Substitutions in a nanobody against a Streptomyces DUF317 protein

A tryptophan flanked in space by prolines is the most distinctive feature of this site on the DUF317 domain-containing protein from Streptomyces mirabilis. It sits in a strand, with hydrophobic strand residues, a short helix and several loops making up the rest of the surface. Every structure and binding effect described here was computed, not measured.

Target sequence: MNGEALRLREWQLGPGQPTLVLEQFSAEEFNLIVDDRADVHFSSKDGRFYLGWFPLGRPGTDGQGWKIADTGTATVRGYHLSFDTETPADIVAAAVARVLETSPRL

Starting nanobody (VHH): QVQLVESGGGLVQAGGSLRLSCAASGSISSFEWTGWYRQAPGKQRDFLAVILRGGRTYYADSVKGRFTISRDNAKNTAYLQMNSLKVEDTAVYYCAALSYGPRVRLYWGQGTQVTVSS

Backbone model:
């Protein structure tokens, strides 16, 4: 007989505050464009890093709210990460912070 | 519903300065970003500058060093200080802002004309 109560976790839901992501990019290192769809596009000045925020969902996608892209080299492929519009901004912010941490400025 | 109203446009000689204002009917501090754009006849609307909720600012290369975006939360107003104006800055200037929450809303002002004469 299993009489133990199920131990519940309070799972994080809701998109949260995008400021947590957007504040990680200094104007010294990154350029920003906000287009007339309200989409926010960060690019590193060296052309190697991109973050997009699509508050209404990226056109042509199934609700993509965020995209990260790191450009590869001649010998190592780059990568992309995507998150939908409902992904908590805390989670996206942690991913951005980790990418920047593992790619330190010289 | 929020309304944005631009003011401060007009005629100015090249090399001159002008300050645009964008008055919001609601709390400007609640926007994730507030930005300025311009559109010359027959051209696409160009991004100029943005101020984020946290206060960081970013500029298009074409205006960097000449234009400064700022905001005054107590007055619910954003500003665009434009210095060293050139004839090619002639356009209708728009402010825009994004309210983010349960519903995402993009607001645009109706625009203010800036004409730079040589």

Numbering is sequential along each chain, with no antibody scheme applied. In the starting model, binder E32, L98 and Y100 lay against that tryptophan, target W53. Binder W33, Y37, F47 and V50 gathered around target V34, while R56 and Y58 in CDR2 reached the backbone around target F25. Each round was built on the working design, meaning the best one so far, and compared with it.

Round 1 tested E32I+Y58I, and the predicted verdict was strongly detrimental. In CDR1, E32 had rested on target P18 and W53 and hydrogen-bonded to T19. Y58 had bonded to the target F25 backbone and covered A27, L32 and F42. Isoleucine can make neither bond, but the variant had no reliable pose, and the blame could not be divided.

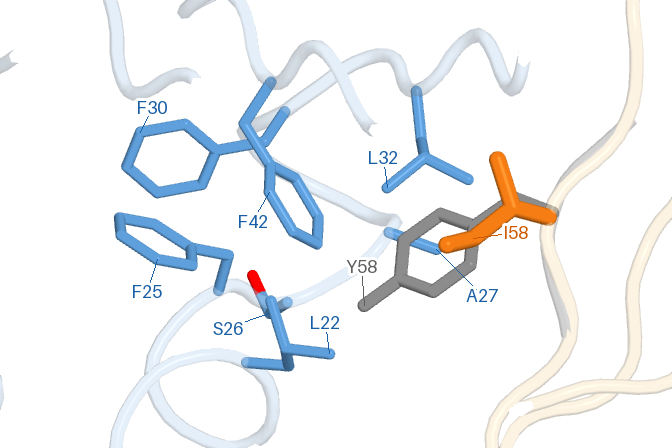
Y58I laid onto the earlier pose near target F25, A27, L32 and F42, with the old side chain gray, the new one orange and target residues blue. Only one of the repeated predictions is pictured each time, with dashes for its possible hydrogen bonds; the text goes by what most predictions agree on, which may be fewer bonds.

With Y58N in round 2, predicted binding went down. The nanobody docked differently, with N58 touching target R37 and bonding to its backbone. A small polar amide was probably a poor replacement for a ring over the hydrophobic patch of target A27, L32 and F42.

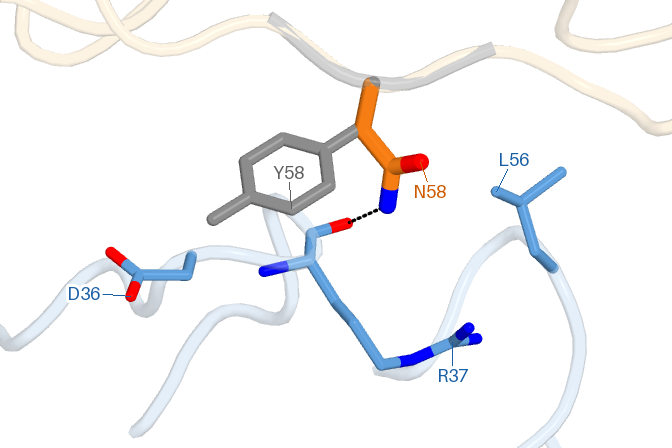
Y58N with the old binder laid onto the new pose, near target D36, R37 and L56.

Following E32F in round 3, the modelled complex showed severely impaired binding. No trustworthy pose emerged. A phenyl ring might seem a natural partner for target P18 and W53, but it is bulkier than glutamate and cannot hydrogen-bond to T19, and either could have mattered.

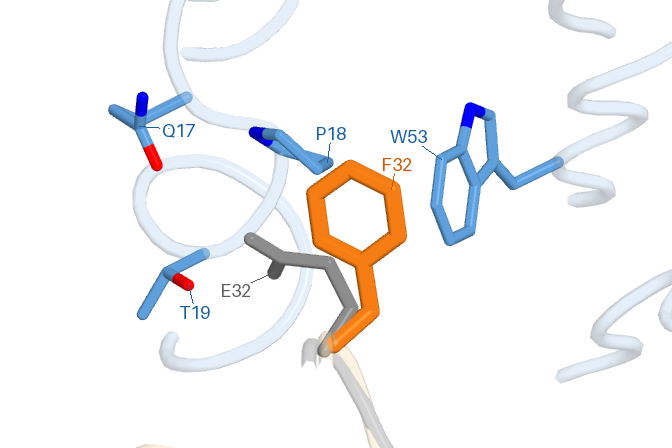
E32F laid onto the earlier pose beside target P18, T19 and W53.

Predicted affinity after S99Y in round 4 turned out higher. Neither side chain at this CDR3 position made a lasting contact with the target, and binder V104 lost its contact with target P55, so the contacts did not explain the gain. S99Y entered the working design.

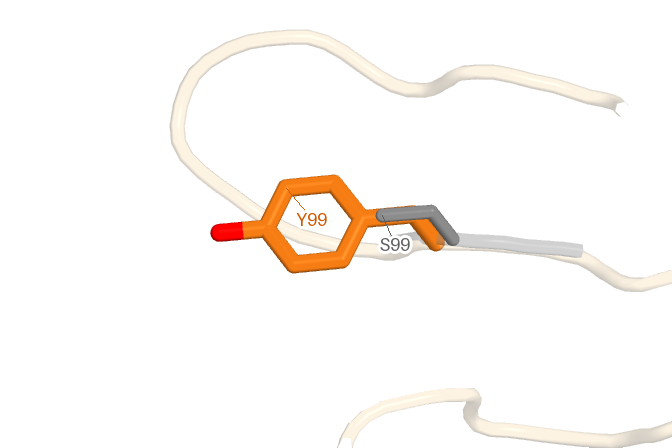
S99Y, with no target residue close enough to be drawn.

When R56S was introduced in round 5, binding was predicted to weaken sharply. The arginine had hydrogen-bonded to the backbone of target E23 and F25, where the helix gives way to a loop. Serine was presumably too short to reach, and the variant could not be placed with confidence.

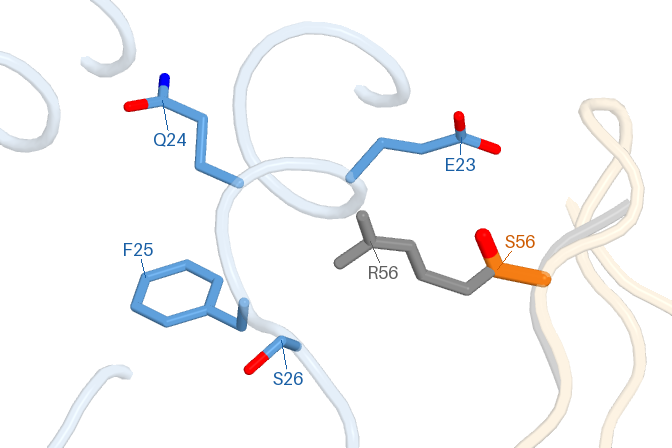
R56S laid onto the earlier pose near target E23, Q24, F25 and S26.

Round 6 tested R56K+Y58F, and the predicted verdict was beneficial. K56 kept the backbone bonds to target E23 and F25 and also lay against E23, as suits another long, positively charged donor. F58 gave up the tyrosine's hydrogen bond but still covered target A27, L32 and F42, and added S26. The hydroxyl therefore looked dispensable, although neither substitution could be credited alone. Both joined S99Y in the working design.

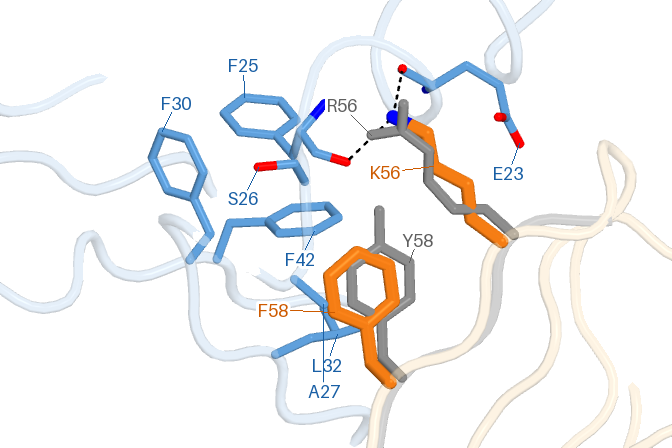
R56K+Y58F among target E23, F25, S26, A27, L32 and F42.

With L98T in round 7, predicted binding fell steeply. The CDR3 leucine had sat against target W53 and P55, whereas threonine only grazed A38. Binder Y100 also lost target P55, and V104 moved from target L56 to P55. The shorter, more polar residue seemed to unsettle the packing of its loop neighbours as well as its own.

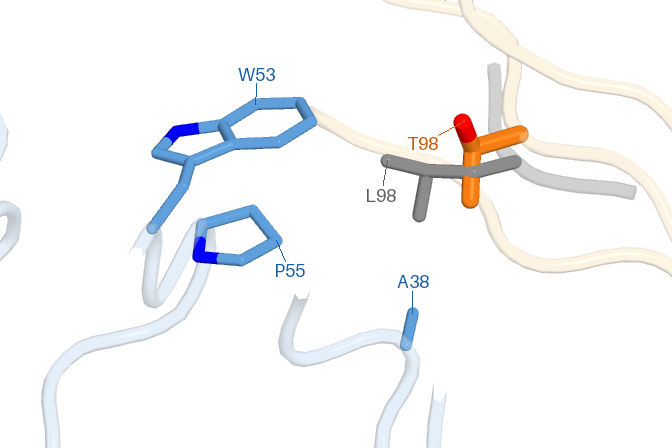
L98T near target A38, W53 and P55.

Following E32P+Y100M in round 8, the modelled complex showed greatly impaired binding. Both original residues had contacted target P18 and W53. In the new pose, P32 met target V34, and M100 met A27 and L32. Removing a polar anchor and an aromatic ring together may have released that side of the interface, but their separate effects were unknown.

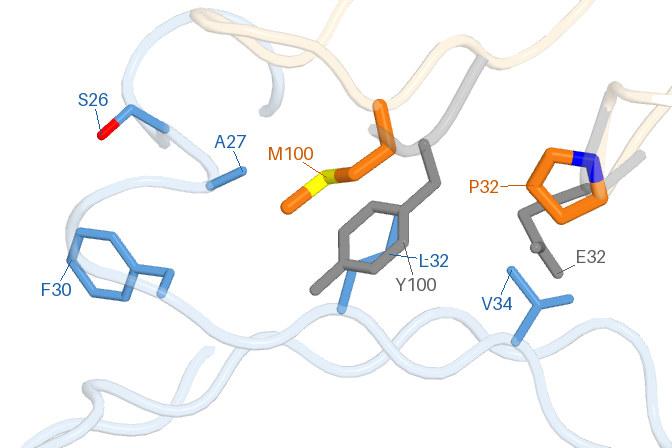
E32P+Y100M with the old binder laid onto the new pose, near target A27, L32 and V34.

Predicted affinity after L106M in round 9 turned out much lower. This CDR3 leucine had contacted target A38. The methionine appeared in another docking arrangement, against target P18, T19 and W53, with its backbone bonded to E23. Those extra contacts came with leaving the earlier pose, and did not reveal why so mild a change cost so much.

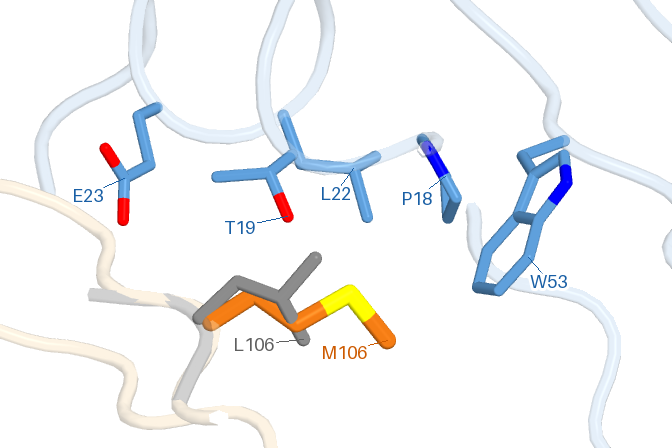
L106M with the old binder laid onto the new pose, near target P18, T19, E23 and W53.

When L52I was introduced in round 10, binding was predicted to weaken greatly. In CDR2, L52 had leaned on target L22 in the helix, while I52 ended up against V34 and A38 in a different pose. Isoleucine is similarly hydrophobic but branches closer to the backbone, so shape was the likely problem.

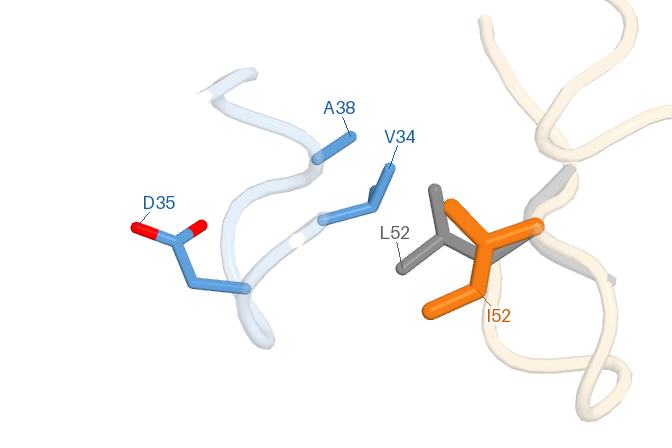
L52I with the old binder laid onto the new pose, near target V34, D35 and A38.

Round 11 tested R53K+K56S, and the predicted verdict was heavily detrimental. Binder R53 had only brushed target T19, while K56 had held the E23 and F25 backbone. Neither replacement kept a stable contact. The pose shifted, parting binder E32 from target W53 and binder L98 from target P55. This agreed with the earlier serine at position 56, though R53K may have contributed.

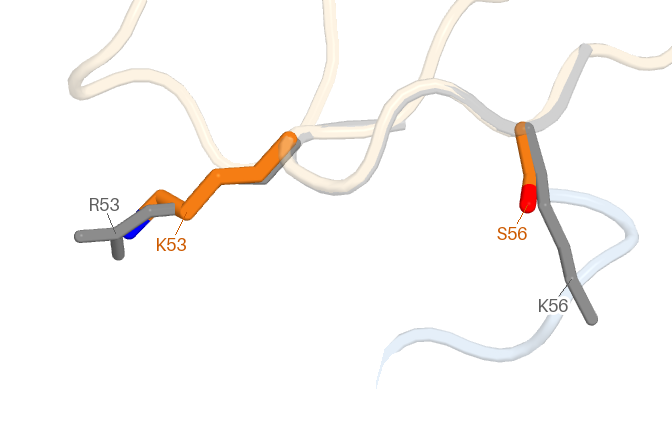
R53K+K56S with the old binder laid onto the new pose and no target residue close enough to be drawn.

With F58I in round 12, predicted binding dropped a long way. The ring had covered target S26, A27, L32 and F42, but isoleucine landed against D36, R37 and A38 as the nanobody docked elsewhere. Together with the asparagine result, this suggested that the patch needed a broad aromatic face and that hydrophobicity alone was not enough.

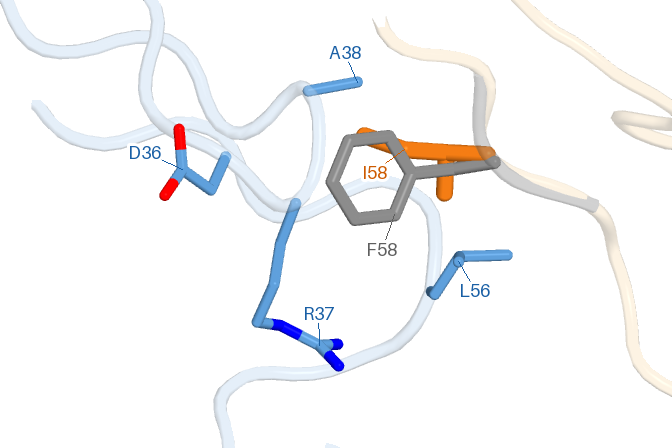
F58I with the old binder laid onto the new pose, near target D36, R37 and A38.

Following G54N in round 13, the modelled complex showed impaired binding. The CDR2 glycine had made a backbone hydrogen bond to target E23, which asparagine hardly reached. Binder L52 also lost target L22, and K56 stopped lying against E23. Glycine probably allowed a close approach or a loop shape that asparagine disturbed.

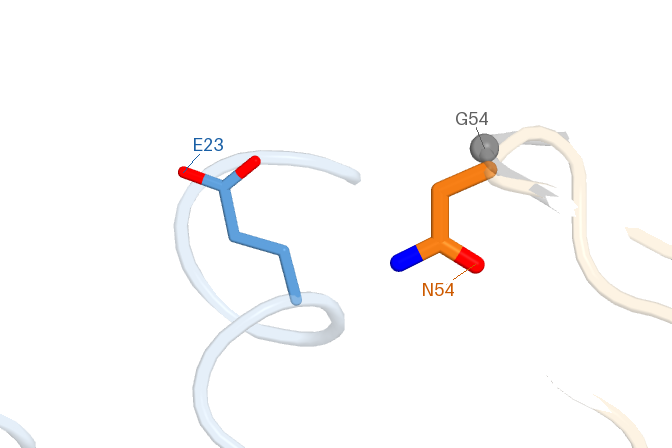
G54N beside target E23.

Predicted affinity after Y100W in round 14 turned out far lower. The tryptophan kept the tyrosine's contacts with target P18, W53 and P55, while also reaching P15 and bonding to the G16 backbone. However, the pose shifted and binder L52 came away from target L22. The larger ring may have gained its local contacts at the expense of the fit elsewhere.

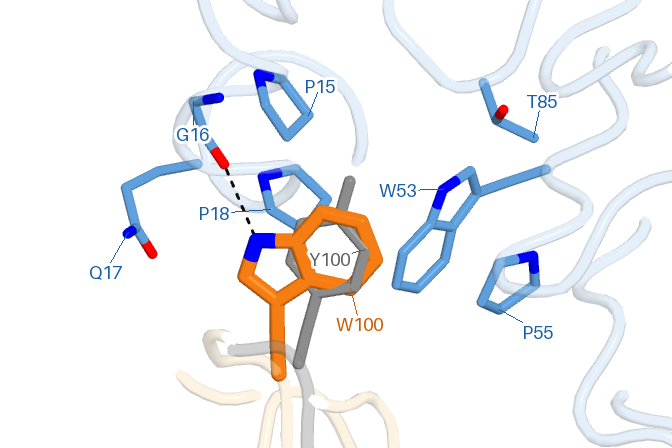
Y100W among target P15, G16, P18, W53 and P55.

When K56Y+L98I was introduced in round 15, binding was predicted to weaken drastically. The pair replaced the lysine bonded to target E23 and F25 with an uncharged ring, and reshaped the side chain against target W53 and P55. With no dependable pose, the loss could not be assigned to either.

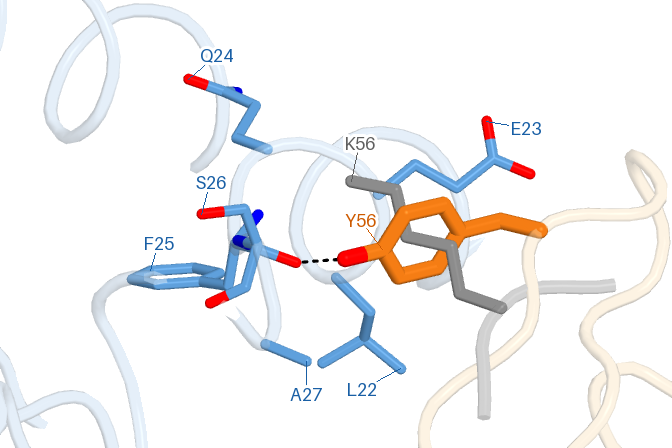
K56Y near target L22, E23, F25 and S26.

Round 16 tested L106N, and the predicted verdict was beneficial. Asparagine contacted target A38 just as leucine had, so the contacts offered no clear reason. A compact polar residue may suit a spot close to the charged target residues D36 and R37. L106N was kept.

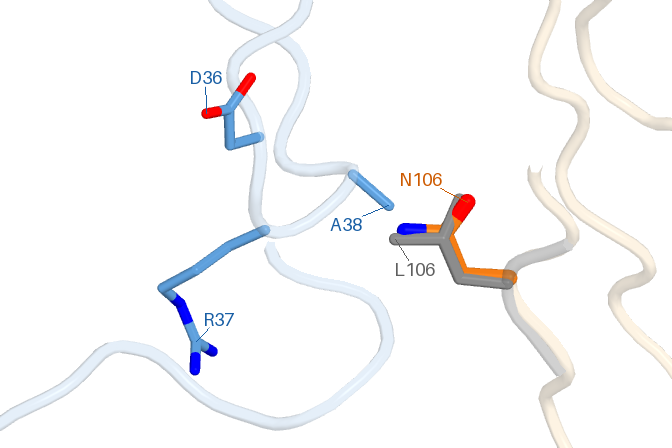
L106N near target D36, R37 and A38.

The best design overall was R56K+Y58F+S99Y+L106N, with a confidently modelled interface and much better predicted binding than the start.

Final sequence: QVQLVESGGGLVQAGGSLRLSCAASGSISSFEWTGWYRQAPGKQRDFLAVILRGGKTFYADSVKGRFTISRDNAKNTAYLQMNSLKVEDTAVYYCAALYYGPRVRNYWGQGTQVTVSS

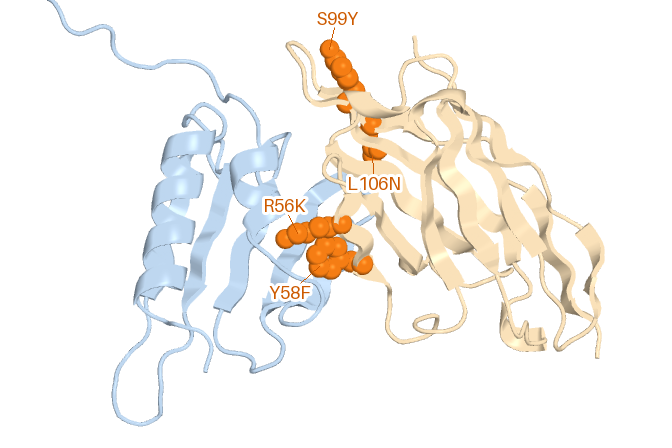
The whole final complex, with the target pale blue, the binder pale orange and the side chains that differ from the start as orange spheres.

For this target, the predictions favor an aromatic ring at binder position 58 over target A27, L32 and F42, and a long positive side chain at binder 56 to reach the E23 and F25 backbone. Nearby in CDR2, they favor keeping L52 and G54. Around target W53 and its prolines, they favor binder L98 and Y100, along with E32 and its hydrogen bond to target T19. Binder W33, Y37, F47 and V50 covered target V34 in both the starting and final models, but were never varied. Tyrosine at binder 99 and asparagine at 106 were preferred for reasons the contacts left open.

The predictions argue against shortening binder 56 or 98, removing the ring at 58, adding bulk at 32, 54 or 100, and placing methionine at 106. Even a swap as conservative as L52I was costly, and new contacts did not bring better predicted binding in any variant whose pose had moved.